Target, a cell wall-associated protein from Geobacillus: MEGNVVTKNKYDASGNDVTEEVDEEGYVAKKNYDAVGNLLSEYDKKGNKKEYTYDLSNRLKQLLLANGTSVNYGYDANDNMTSKVIRTSDGQSQTFTAS

Starting design, a 68-residue minibinder: SNVSFEMIEVLKEEIKMAKQAKKAKGNNKQFRSQAEFFQKALEELQKKGDPEAQPQIEQFEKEVKELQ

Backbone model:
């Protein structure tokens, strides 16, 4: 038996969200997942959406915030993250690389 | 100045994701590699020294130390 299973399936007809997580500040996060369990998107209480895309190997390719800020990730053949490019909403970018 | 705030916001989201992965999966190679990126990002924010973002930079520094 795995320990931390949260099941909310029985309450969808009562107006409850299917997947809810409460953060440390008490805000409820609505989350959507793909069939293999990758987080695709989430919303905060104000309706701000965060989007996640993945490459063909199920590695995080891009994080996109509601304000237009994004991060794009690069990897080597051994799945080590080799780069991170942060692009702000005005189009400026900052690149970080690993050796 | 808007660049520093937006950078900090996305980095805080990434560090939240890294903390959740560490809690669920323990310490692993990908998590350690991400910690190095957070340290490099902190150093870049401190080097720029945006006076409007100093409180947020200090808060982010605390978050990076907590990954230890």

The site is a surface of β-strands and adjoining loops, met by two binder helices. On helix 1, V10 and M7 cover a largely nonpolar area that includes the target's V71, I86 and F96. Around them, E6 hydrogen-bonds to the target's T69 and S89, while E13 and E14 form salt bridges with its K50 and K84. On helix 2, F37 lies across the target's M81 to K84 and F96 to A98, and A41 and E44 also touch F96.

All structures and binding changes here are a computational model's predictions, not observations. Each design is compared with the baseline, the best design up to that point. Swapped residues always belong to the binder.

## Design 1

With E13Y and A41L, the design is inferior to the baseline by the score. Y13 rests on the target's Y52 and L63 but gives up the salt bridge to K50. L41 adds the target's I86 to its F96 contact, while the binder's M7 loses both. The larger side chains may be displacing existing interactions more than adding to them.

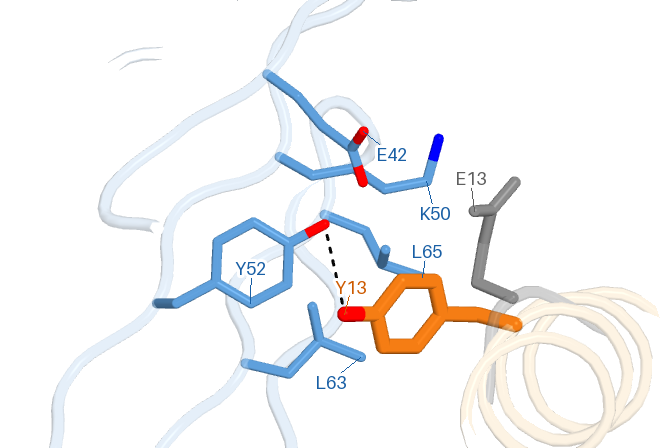
E13Y near the target's K50, Y52 and L63, with the old side chain gray, the new one orange and target residues blue. Here and below, any dashes link polar atoms that lie close in one sampled model; the discussion ignores those that don't recur across predictions.

## Design 2

V10M with A41W is far inferior by the score. The model cannot place this binder reliably, so there are no new contacts to read. V10 sat against the target's L65, T69, V71 and I86, and A41 against F96. Crowding by the longer methionine or the bulky tryptophan is plausible but unconfirmed.

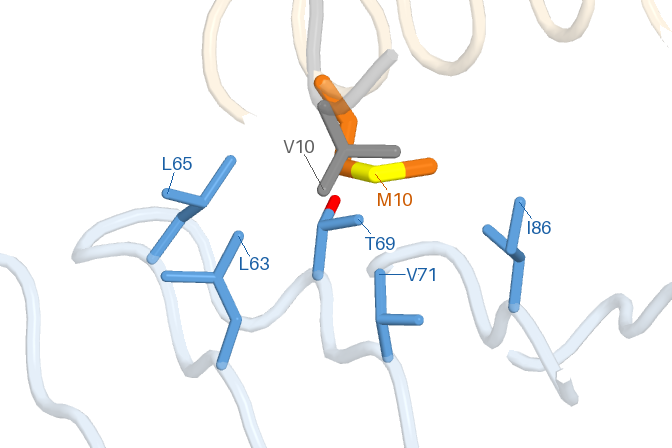
V10M among the target's L65, T69, V71 and I86.

## Design 3

Swapping in F37Y and F38L gives an inferior score. Y37 keeps most of the old packing and hydrogen-bonds to the target backbone at M81, T82 and A98. Position 38 only grazes the target's K84 either way, and the binder's V10 loses I86. The new bonds may not repay the cost of taking a hydroxyl out of water, though L38 could also be responsible.

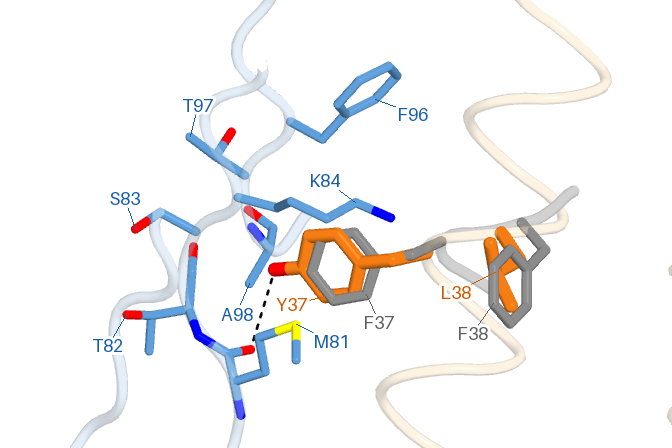
F37Y and F38L, with the target's M81 to K84 and F96 to A98.

## Design 4

V3T and E6I leave the design far inferior by the score, with no dependable pose. V3 was only marginally in contact. Isoleucine cannot make the hydrogen bonds E6 had with the target's T69 and S89, but the pair does not reveal whether that is the cause.

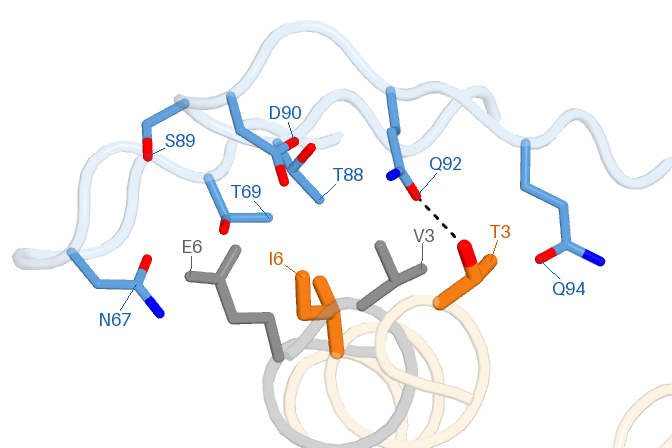
E6I and V3T near the target's T69, T88, S89 and Q92.

## Design 5

The design carrying Q30L and K40M is superior by the score. M40 trades a hydrogen bond to the target's T97 backbone for packing on F96, whose ring suits a flexible, nonpolar neighbor. L30 has no consistent contact, where Q30 brushed the target's D79. Elsewhere, the binder's M7 loses I86 and F96, and E14 loses V71. M40 is the more visible explanation, though neither swap is tested alone. Both enter the baseline.

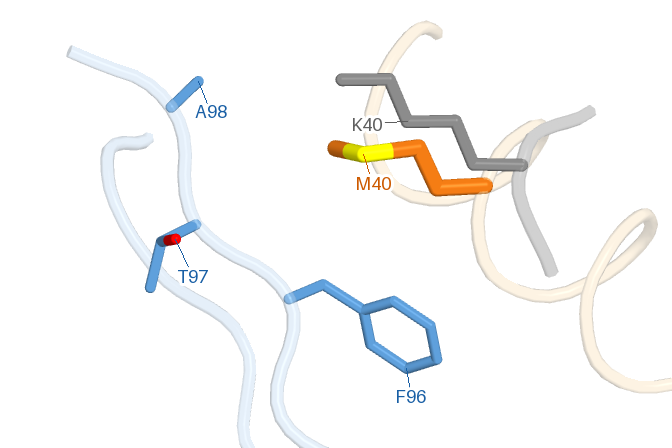
K40M beside the target's F96, T97 and A98.

## Design 6

By the score, V3I with E14L is far inferior. L14 touches the target's V71 but forfeits both the hydrogen bond to Y73 and the salt bridge to K84. I3 moves from the target's T88 to Q94, and the whole binder shifts, bringing its E6 near the like-charged D90. This suggests that the polar bonds of E14 help position helix 1.

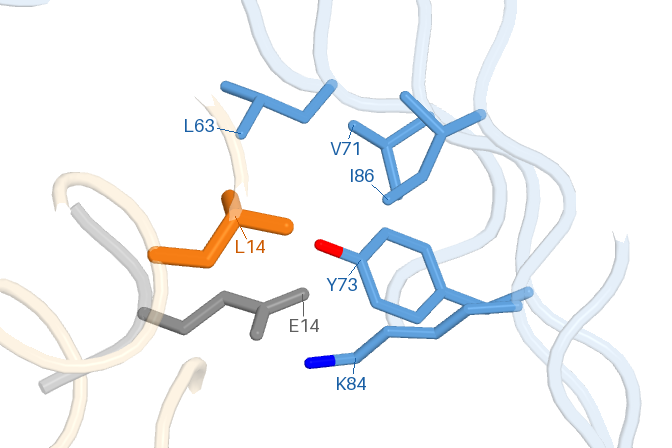
E14L with the target's V71, Y73 and K84.

## Design 7

Pairing L11K with A41S produces a far inferior score, and the binder's placement becomes uncertain. L11 lay at the edge of the target's K84, so a lysine there could be repelled, or could weaken the binder's own packing. Serine also makes the position facing the target's F96 more polar. Either swap may contribute.

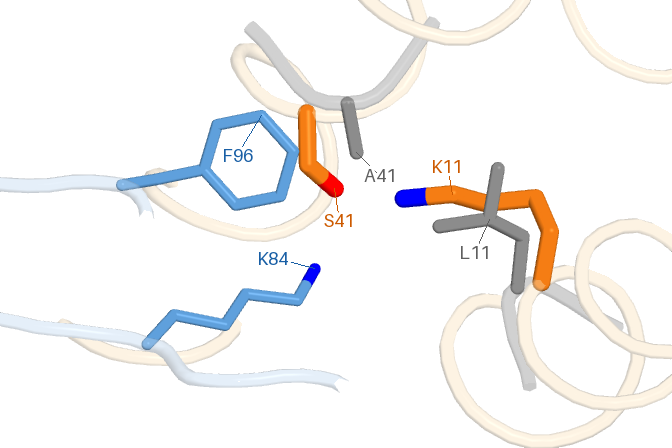
A41S and L11K laid onto the earlier design's pose, with the target's K84 and F96.

## Design 8

K29M and F37M together are far inferior by the score. M29 loses the salt bridge to the target's D79 and only skims N80. M37 reaches the same target residues as F37, but a flexible chain probably fills that space less well than a flat ring. The lost charge pair is an equally possible cause.

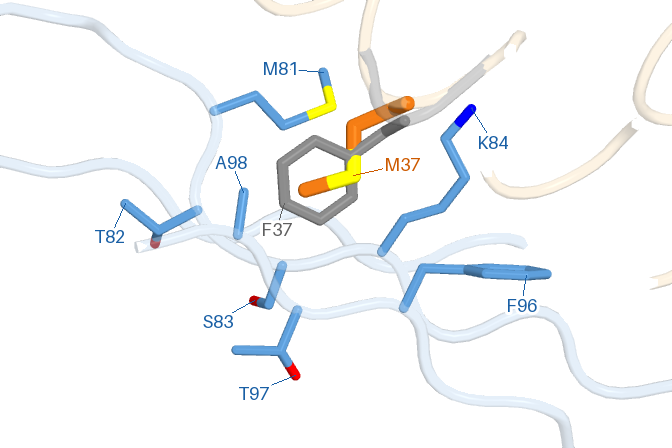
F37M against the target's M81 to K84 and F96 to A98.

## Design 9

With E44D and K48L, the score is far inferior to the baseline's. D44 still touches the target's F96, while L48 loses a faint contact with Q94. The binder's V3 and E13 also lose packing on T88 and K50. These modest changes do not explain so large a drop, although aspartate's poorer fit to helices may play a part.

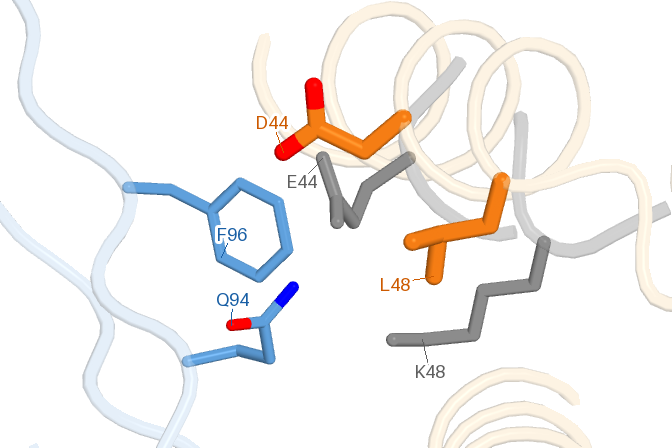
E44D and K48L near the target's Q94 and F96.

## Design 10

E6A with E9Q is about level with the baseline by the score and is not kept. A6 touches the target's T69 but makes none of the glutamate's hydrogen bonds to T69 and S89. Position 9 remains on the fringe of L65. Those bonds therefore look dispensable, which makes their loss alone an unlikely explanation for design 4.

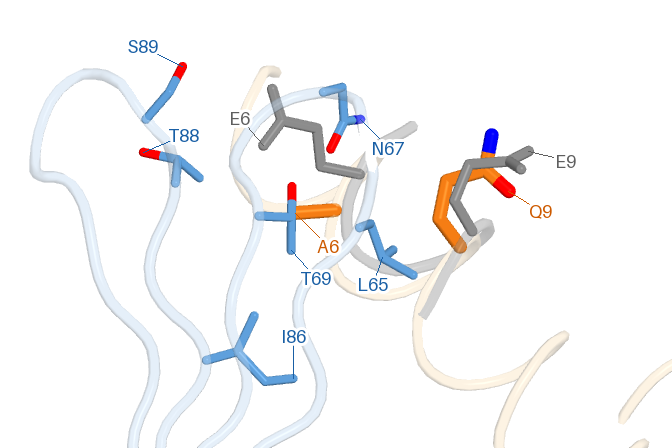
E6A and E9Q near the target's L65, T69, T88 and S89.

## Design 11

Combining E6K and E14I yields a far inferior score. No credible complex emerges. K6 reverses the charge beside the target's T69 and S89, and isoleucine cannot bond to Y73 or K84 as E14 does. Together with design 6, this casts suspicion on removing E14.

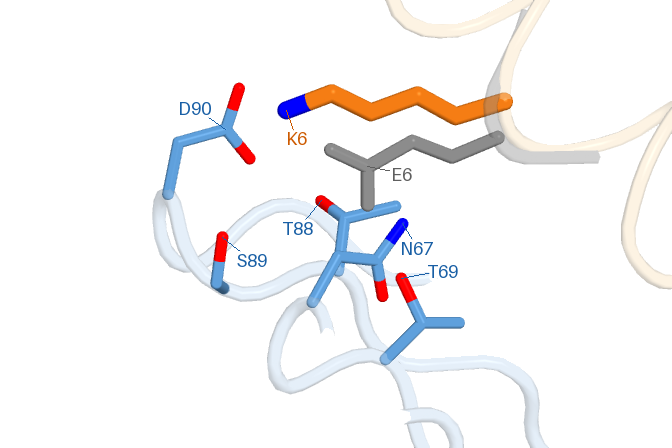
E6K near the target's T69, T88, S89 and D90.

## Design 12

For E9P and A41M, the score is essentially unchanged, and the baseline stays. M41 touches the target's K84 as well as F96, so a longer side chain can fit here. P9 remains peripheral, while the binder's E6 exchanges its bonds to S89 for one to N67. Proline usually strains a helix, so a gain and a loss could be cancelling.

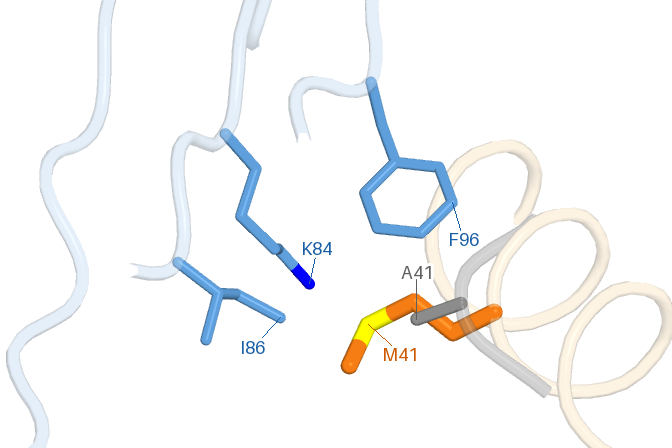
A41M beside the target's K84, I86 and F96.

## Design 13

E6K, this time with L30F, is inferior by the score. K6 keeps contact with the target's T88 and a hydrogen bond to S89, but loses the bond to T69. F30 gains only a glancing contact with D79. Since a pose survives with K6, E14I probably accounts for the greater damage in design 11.

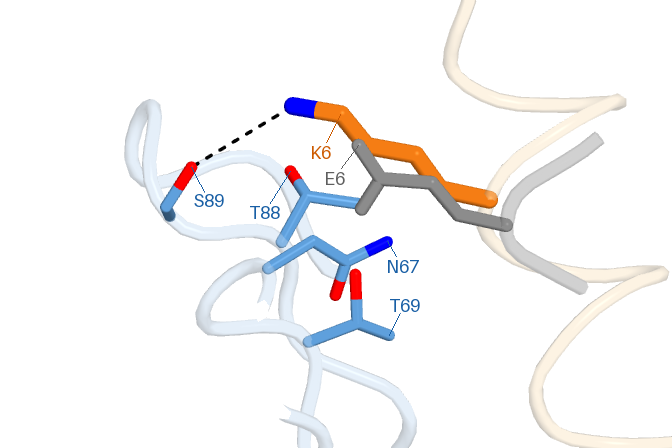
E6K with the target's N67, T69, T88 and S89.

## Design 14

The score for E13H with E14Y is far inferior, and the model finds no convincing arrangement. The swaps remove the salt bridges to the target's K50 and K84 together. E13 also bonded to Y52 and E14 to Y73. Largely uncharged rings seem poor substitutes for carboxylates that each engage both a lysine and a tyrosine.

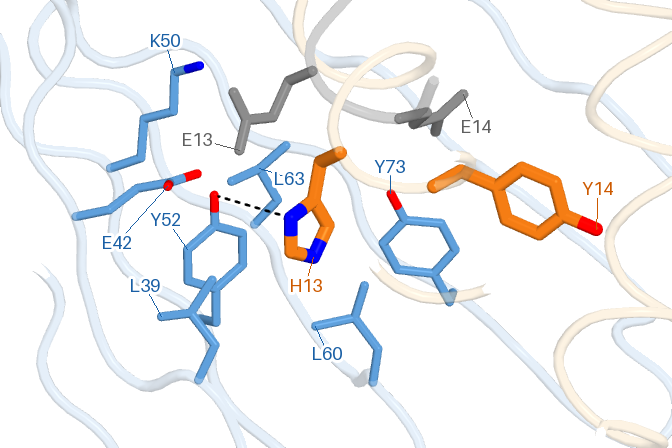
E13H and E14Y near the target's K50, Y52 and Y73.

## Design 15

V3L and A41T make the design superior by the score. T41 keeps the packing on the target's F96 and adds a hydrogen bond to K84. Threonine's methyl and hydroxyl appear well matched to this boundary between a ring and a charge. L3 only brushes T88 and Q92 to Q94, where V3 rested on T88.

Farther along, the binder's L30 now packs against the target's R59 and D79, and K29 bonds to the N78 backbone. Helix 2 may be better seated overall, but the credit cannot be divided. Both swaps join the baseline.

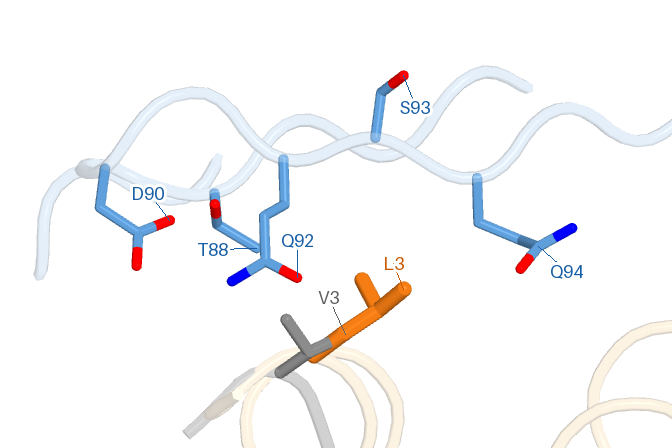
V3L near the target's T88 and Q92 to Q94.

## Design 16

V10I plus K48R ties approximately with the baseline by the score and is set aside. I10 covers the target's V71 and I86 just as valine does, and R48 preserves the hydrogen bond to Q94. Both swaps conserve the chemistry, which likely explains the small effect.

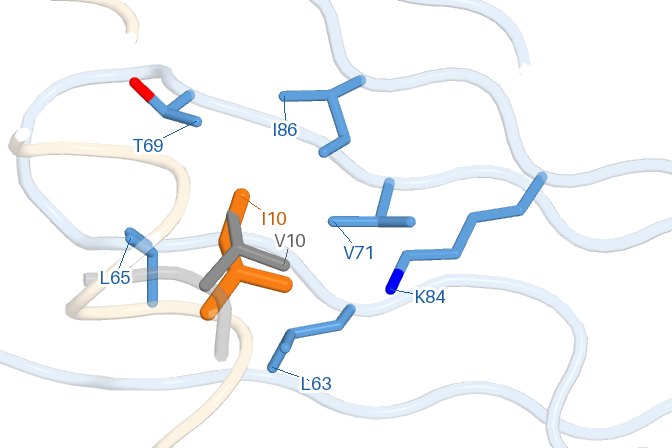
V10I near the target's L65, V71 and I86.

## Design 17

With M7T and T41R, the design is far inferior by the score and cannot be placed with confidence. Threonine may be too short to reach the target's Q94 as M7 does. Arginine puts a positive charge where T41 bonded to the target's K84, so repulsion is another candidate.

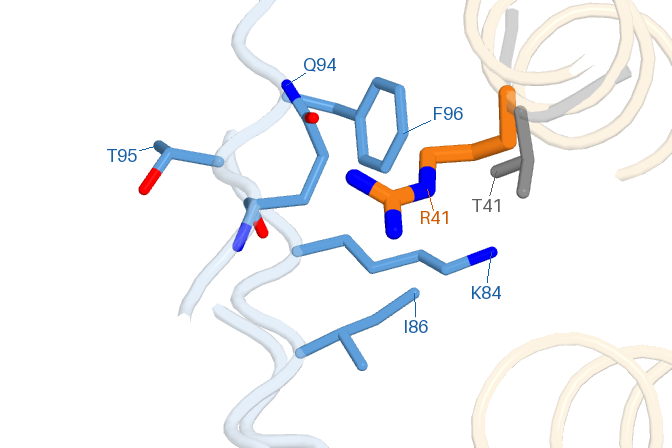
T41R laid onto the earlier design's pose, with the target's K84, I86 and F96.

## Design 18

E9Q and K16Q leave the score about where it was, and neither is kept. Q9 stays peripheral. Q16 loses a salt bridge to the target's E42 but also escapes the like-charged K50, and these effects may offset each other. The binder's E13 loses its contacts with Y52 and L63 at no evident net cost.

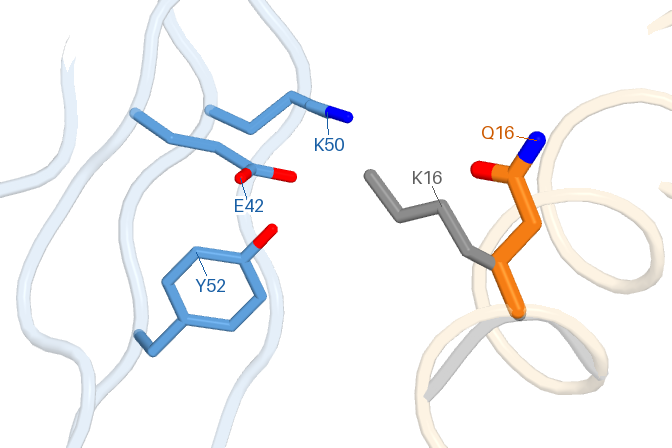
K16Q near the target's E42, K50 and Y52.

## Design 19

Q34K with F37Y is far inferior by the score. K34 leaves the target's M81 and hardly reaches D79 and N80. Y37 retains M81 and a backbone hydrogen bond with K84, but loses the broad packing that extended to F96, T97 and A98. The binder's K29 and L30 lose their loop contacts too. As in design 3, tyrosine may suit this position poorly, though it is never tested alone.

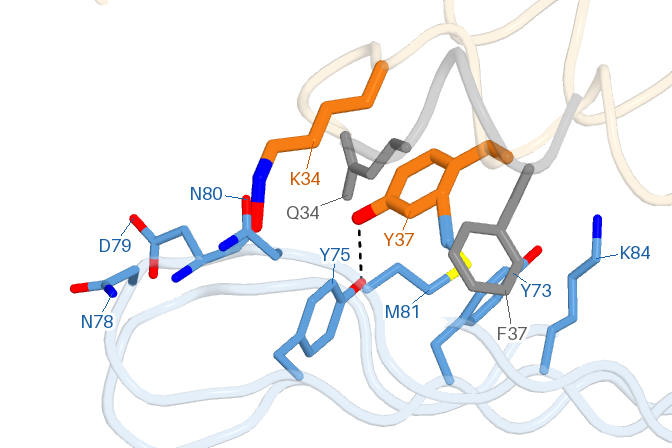
F37Y and Q34K near the target's N78 to M81 and K84.

## The resulting binder

The best overall is design 15, carrying V3L, Q30L, K40M and A41T. It is far superior to the start by the score, and its predicted interface is confident.

Final sequence: SNLSFEMIEVLKEEIKMAKQAKKAKGNNKLFRSQAEFFQMTLEELQKKGDPEAQPQIEQFEKEVKELQ

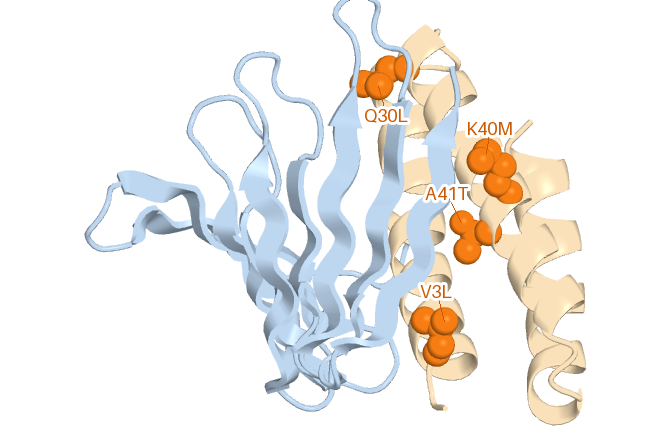
The final complex, with the target pale blue, the binder pale orange and the side chains that differ from the start as orange spheres.

## What this target wants

The predictions favor a nonpolar center bordered by matched polar groups. Because swaps come in pairs, each single-position preference is an inference.

On helix 2, they favor phenylalanine at 37, spanning the target's M81 to K84 and F96 to A98. The target's F96 is further covered by M40, E44 and T41, the last also bonding to K84. L30 meets the target's R59, Y75 and D79, and Q34 rests on M81.

On helix 1, they favor valine or isoleucine at 10, over the target's V71 and I86, and glutamates at 13 and 14, facing K50 and K84. Every design that replaces either glutamate is inferior. Positions 9 and 16 look more permissive, and position 6 accepts alanine.

The predictions argue against removing those glutamates, replacing F37 with tyrosine or methionine, and placing a positive charge near the target's K84 from position 11 or 41. Extra hydrogen bonds or nonpolar bulk do not reliably improve predicted binding. They look most useful where F37 and the two glutamates stay in place.